# Tuning a nanobody against the flagellar protein FliS

The starting design was a 118-residue nanobody set against a largely helical surface of FliS from Sphingomonadales. All structures and outcomes here were computed, and none was measured.

Target sequence: MEGASPHRLVSILYEELQNALAGAIRAREGGQDVAANSQMARAKSILAALEAGLDFDRGGTLATTLCGIYRAMQRQLANTPNDVEKLNEVRSGVANLAESWRALVA

Starting nanobody: QVQLVESGGGLVQAGGSLRLSCAASRSTISLYLMGWYRQAPGKQRELVADILDSGRIRYADSVKGRFTIARDNAKNTAYLQMNSLKPEDTAVYYCNAATLRGGILNLWGQGTQVTVSS

Here is the predicted structure of the unmutated complex.
Amino acid sequence: MEGASPHRLVSILYEELQNALAGAIRAREGGQDVAANSQMARAKSILAALEAGLDFDRGGTLATTLCGIYRAMQRQLANTPNDVEKLNEVRSGVANLAESWRALVA
Amino acid sequence: QVQLVESGGGLVQAGGSLRLSCAASRSTISLYLMGWYRQAPGKQRELVADILDSGRIRYADSVKGRFTIARDNAKNTAYLQMNSLKPEDTAVYYCNAATLRGGILNLWGQGTQVTVSS
């Protein structure tokens, strides 16, 4: 018996990932590195959970595609954690995922 | 591993109040999301309210202004204060929680009956 549907949980995580990335960007722009690192840690934790939650047996091609996207985002956050432009690129990517995800099952 | 223990259901007159509690069996585990769903006979289970570890809250439109959700992170416990109860609130209320440890793990309570008589 599932309470929060998988679709709803992923939607929540996309929103929170967007919030964490926005918080990291604002903190970097303000020179607040400790706050930025905290928001980055939350973003990385969310991405790791999204990747680990993928169901390759049931999700097929979509699961494979999302896995690649989540791993690419994780690599970008790890490689350029202080680069606001690169963080904005990841944030835009998450926004696109969230929009597409909402439209699929709405 | 982690179990959710619910309490607080029962029979109440319309206009009355009830307070539901849901405690996680382990106080050291981090719960990302806690909340309640309800299911009336013959109906689909629906979200009532949930609350993130950050404090961010969502309510179903049908309960806004009447129900209040809160959590005590130190006790890994969530509370649902239900005021101005109506007969249409009659349902089994299920506690739900999620953790982000090794993926997304979804947890459920056993359910508690809430009956609102007119």

Residues are numbered sequentially along each chain, without an antibody numbering scheme. The nanobody's CDR1 and CDR3 rested on the target's Leu9, Leu13 and Ala49. CDR2 formed salt bridges with the target's Arg8, Glu15, Glu16 and Arg42, while the framework met the target's N-terminal loop. Each mutant was built on the best design so far, called the reference, and compared with it.

## The patch around target Leu13

I104R replaced a CDR3 isoleucine that packed on the target's Leu13 and Ala49. The modelled mutant seemed a weaker binder. It had no reliable pose, so the contacts offered no explanation.

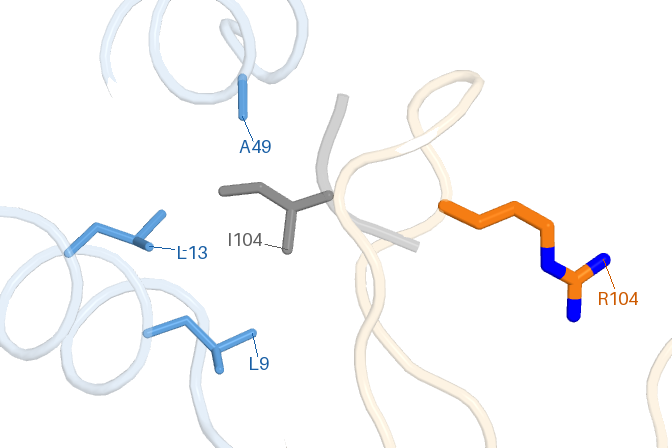
I104R laid onto the earlier pose near Leu9, Leu13 and Ala49, with the old side chain gray, the new one orange and target residues blue. Dashes in these pictures mark polar contacts in a single prediction; the text counts only contacts that most of the models share.

Y32V+R58L+N96D changed three binder residues. Tyr32 had packed on target Leu13, Arg58 had paired with Glu15 close to the like-charged Arg8, and Asn96 had grazed Ala4. Predicted affinity worsened. The placement was uncertain, and no single mutation could be blamed.

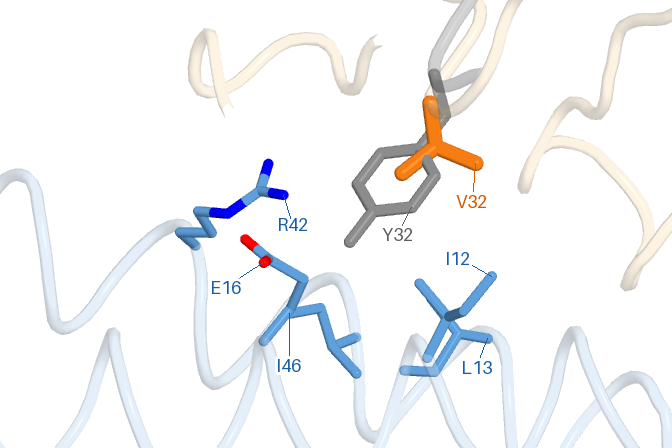
Y32V with target Ile12, Leu13 and Glu16.

Y32N+G103V+I104V altered two binder side chains lying on target Leu13, plus a glycine that skimmed Ala49, Ala52 and Gly53. By prediction, it probably bound far worse than the reference. No dependable pose emerged, though shrinking both side chains may have removed too much nonpolar contact.

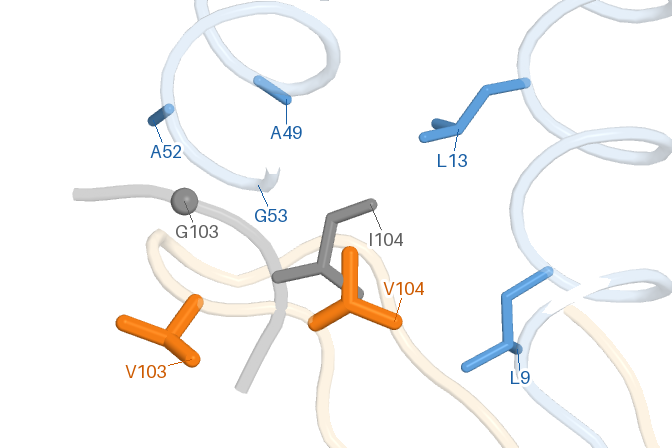
G103V and I104V with target Leu9, Leu13, Ala49 and Gly53.

Y32F removed only the hydroxyl from the CDR1 ring on target Leu13. The computed result was an improvement, and this mutant became the reference. Phe32 packed on the target's Ile12 and Glu16 as well as Leu13. A hydroxyl is costly to bury without a hydrogen-bond partner, so the plain ring may have settled more easily.

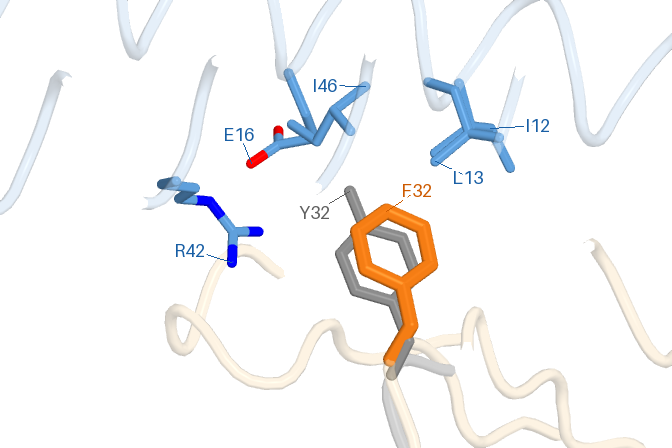
Y32F with target Ile12, Leu13 and Glu16.

I104R was then tested alongside Phe32, where Ile104 packed on the target's Leu9, Leu13, Ala49 and Leu50. It made essentially no difference to predicted binding and was not kept. Arg104 found no stable contact, and the binder's Tyr37 and Leu100 lost some packing. Ile104 thus looked dispensable here despite its contacts, suggesting that a mutation's effect depended on the rest of the binder.

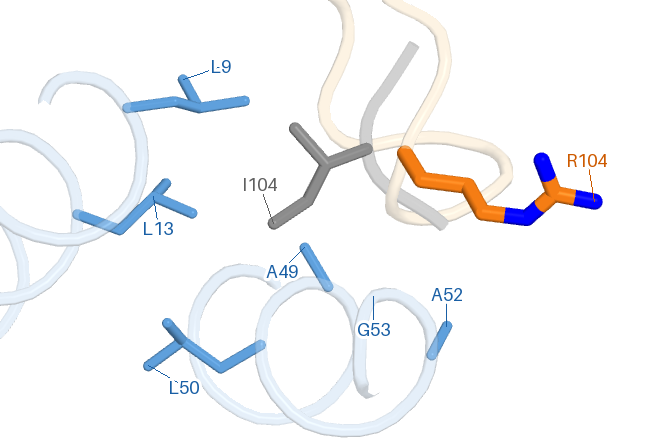
I104R with target Leu9, Leu13, Ala49 and Leu50.

## CDR2 and the opposite edge in CDR3

L52V shortened a CDR2 side chain touching the target's Ile12 and Glu16. It appeared to have little effect on modelled binding, and the reference stood. Val52 kept only the Glu16 contact, and the binder's Ile104 left Ala49. However, the binder's Leu33 reached Ile12, Ser54 hydrogen-bonded to Glu16, and Tyr37 bonded to the Ala4 backbone, perhaps balancing the losses.

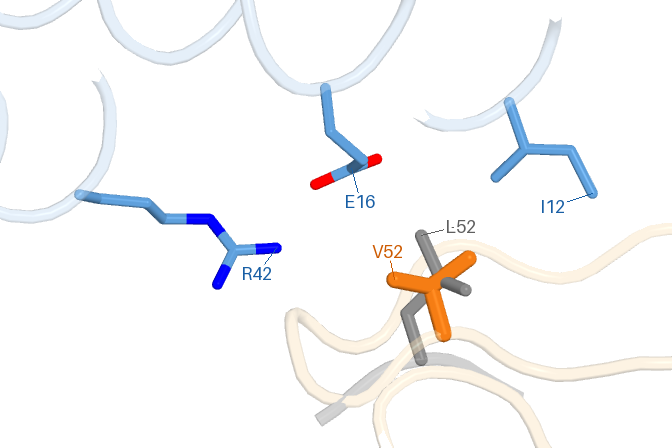
L52V with target Ile12, Glu16 and Arg42.

D53S removed the binder carboxylate that formed a salt bridge with target Arg42. In the model it seemed a much weaker binder. Its pose was unresolved, but serine's short, neutral side chain was probably a poor substitute for a negative charge.

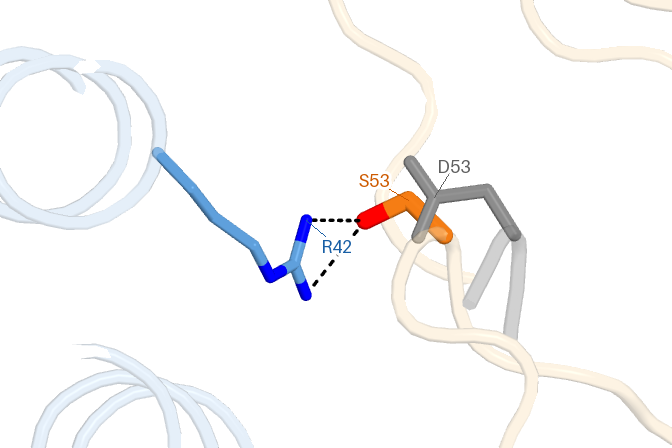
D53S with target Arg42.

F32Y+L52N+I104M changed the binder's ring on target Ile12, Leu13 and Glu16, its leucine on Ile12 and Glu16, and its isoleucine on the patch around Leu13 and Ala49. Predicted affinity fell sharply, and no convincing pose was found. Added polarity near Ile12 may have hurt, but the effects could not be separated.

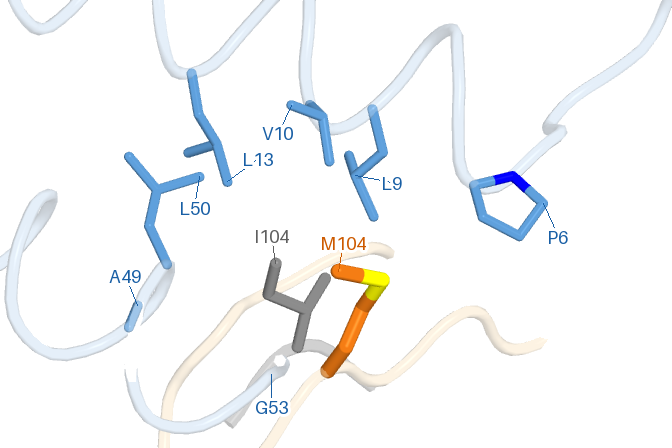
I104M laid onto the earlier pose near target Leu9, Leu13, Ala49 and Leu50.

D53G deleted the side chain paired with target Arg42 altogether. Relative to the reference, it was expected to bind far worse. Again the placement was unreliable. Glycine can loosen a loop, but the similar result with serine pointed to the missing carboxylate.

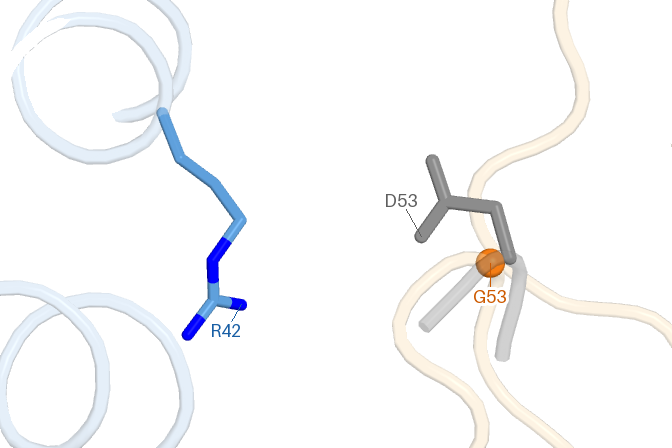
D53G with target Arg42.

G103W put the largest side chain where a CDR3 glycine had only brushed the target's Ala49, Ala52 and Gly53. The prediction was a regression. Trp103 packed on the target's Leu9, Val10, Leu13, Ala49 and Gly53 and hydrogen-bonded to the Ala49 backbone. Yet the binder's Phe32 lost Glu16, Tyr37 lost its packing on Ala4, and Arg58 lost its salt bridge to Glu15. The bulky ring may have won local contacts by shifting the whole binder.

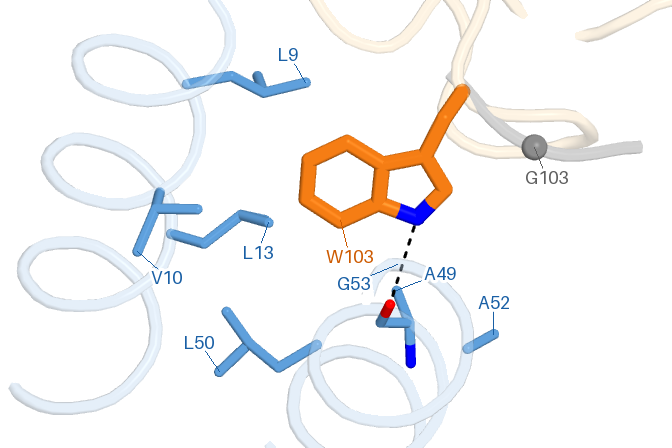
G103W with the old binder laid onto the new pose, near target Leu9, Val10, Leu13 and Ala49.

L52V+R58T+I104R changed the binder's leucine on target Ile12 and Glu16, its arginine between Glu15 and Arg8, and its isoleucine on the Leu13 patch. The result was a gain in predicted binding, and all three mutations entered the reference. Thr58 gave up the Glu15 salt bridge but packed on target Arg8 and hydrogen-bonded to it. Val52 touched Glu16, the binder's Ser54 bonded to that same glutamate, and Arg104 had no consistent partner. Since the other two mutations had each been neutral, relief of charge repulsion by R58T was a plausible cause, although it was never tested alone.

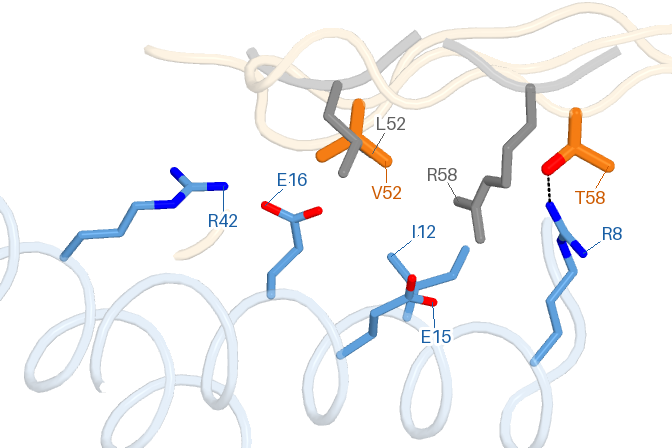
L52V and R58T with target Arg8, Ile12, Glu15 and Glu16.

## The target helix from Arg8 to Glu16

F32Y returned the hydroxyl to the binder ring packed on target Ile12, Leu13 and Glu16. It appeared to impair modelled binding severely and was dropped. Tyr32 lay on Leu9 and Leu13 instead, and the binder's Thr58 lost its hydrogen bond to Arg8. This supported the idea that the hydroxyl kept the ring from seating against Ile12 and Glu16.

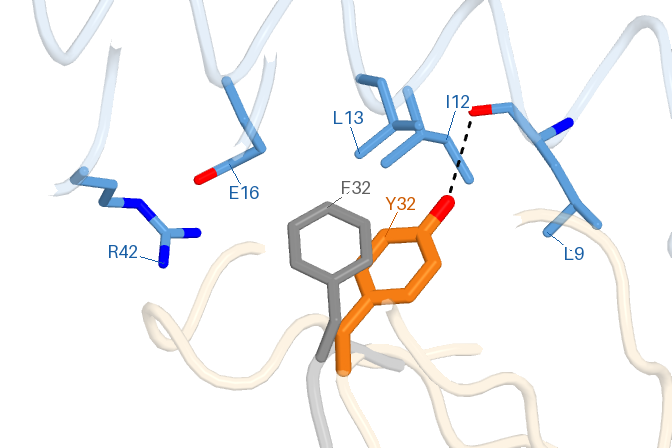
F32Y with target Leu9, Ile12, Leu13 and Glu16.

A98L enlarged a CDR3 alanine that had scarcely reached target Leu9. The modelled mutant seemed a stronger binder and became the reference. Leu98 packed on Leu9, probably filling a nonpolar gap. The binder's Leu100 regained Leu13, and Arg104 now packed on Leu9 and hydrogen-bonded to the Ala49 backbone, although Leu33 left Ile12.

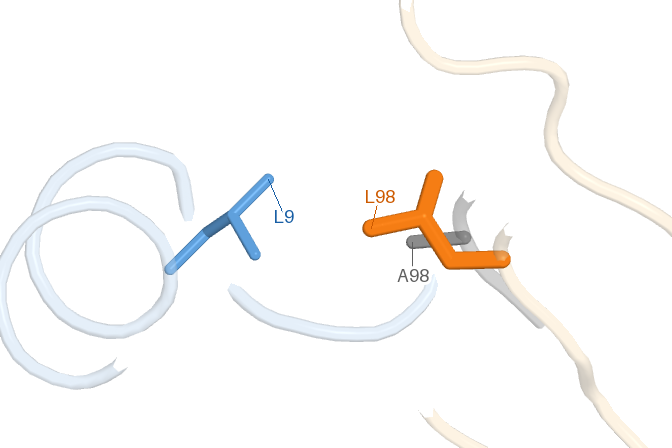
A98L with target Leu9.

V52E+S54Y+T58D replaced the binder's valine and serine contacting target Glu16, and its threonine on Arg8. Predicted affinity dropped steeply, with no trustworthy pose. Glu52 might have repelled Glu16, and Tyr54 might have crowded it, but neither was tested alone.

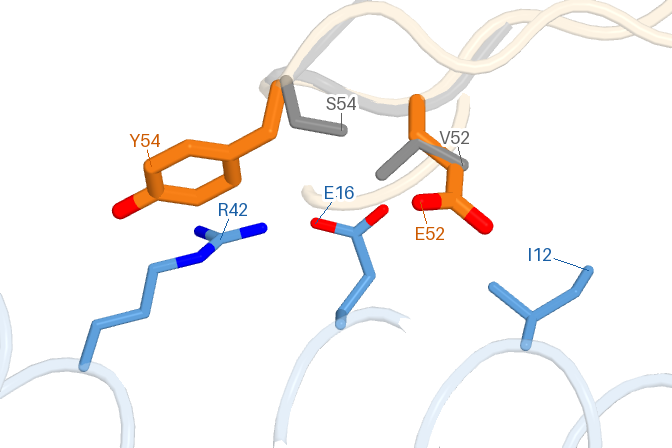
V52E and S54Y laid onto the earlier pose near target Ile12, Glu16 and Arg42.

S54H changed only the CDR2 serine hydrogen-bonded to target Glu16. According to the model, it probably bound much worse than the reference. His54 packed on target Arg42 and hydrogen-bonded there instead, while the binder's Arg104 lost its bond to Ala49. A small hydroxyl group seemed to suit this spot better than a ring.

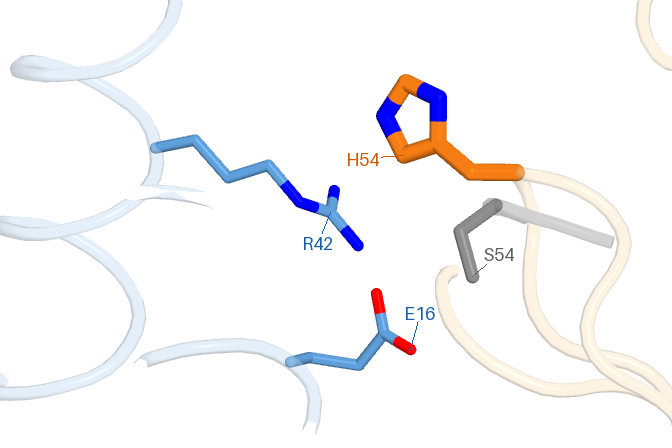
S54H with target Glu16 and Arg42.

F32L swapped the binder's aromatic ring on target Ile12, Leu13 and Glu16 for a branched aliphatic side chain. The computed result was a large regression. Leu32 made only glancing contact with Leu13 and Arg42. The binder's Tyr37 lost its backbone hydrogen bonds to Gly3 and Ala4, and Ser54 lost Glu16. Being nonpolar was apparently insufficient without the ring's breadth and reach.

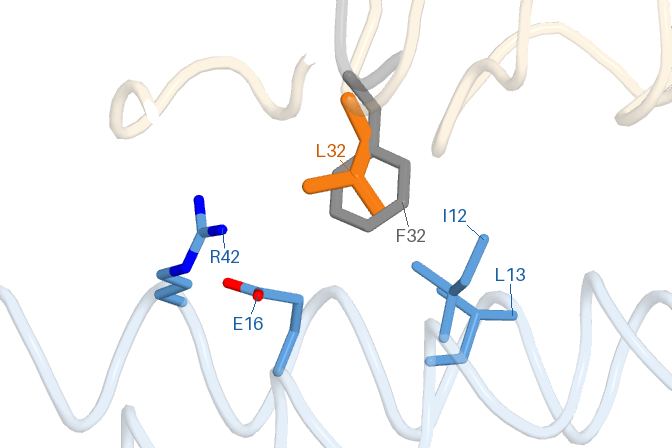
F32L with target Ile12, Leu13, Glu16 and Arg42.

## The assembled interface

The best design carried Y32F+L52V+R58T+A98L+I104R. It was predicted to bind far better than the start, with moderate confidence in the modelled interface.

Final nanobody: QVQLVESGGGLVQAGGSLRLSCAASRSTISLFLMGWYRQAPGKQRELVADIVDSGRITYADSVKGRFTIARDNAKNTAYLQMNSLKPEDTAVYYCNALTLRGGRLNLWGQGTQVTVSS

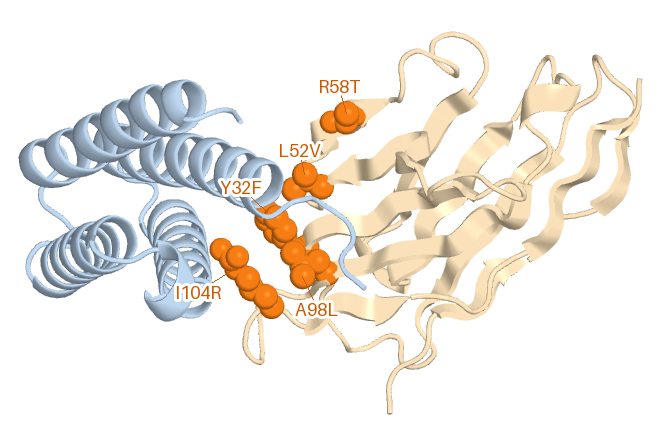
The final complex, with FliS pale blue, the nanobody pale orange and the side chains that differ from the start as orange spheres.

The predictions favored a binder that covered the target's nonpolar patch with well-fitted side chains: phenylalanine at 32 on Ile12 and Leu13, and leucine at 98 on Leu9. The binder's Leu100 completed that cover on Leu13, Ile46 and Ala49, while framework Tyr37 and Trp108 held the target's N-terminal loop, though these three were never varied.

Along the charged edge, the predictions favored aspartate at binder position 53 for target Arg42 and a small hydrogen-bond donor at 54 for Glu16. Neutral threonine at 58 appeared to suit Arg8, with the unchanged Asp50 and Arg56 pairing with Arg8 and Glu15. Position 52 accepted leucine or valine, and 104 tolerated arginine once Phe32 was present.

The models argued against a hydroxyl or a smaller side chain at binder position 32, loss of the charge at 53, a ring at 54, and tryptophan at 103, whose extra contacts came with losses elsewhere.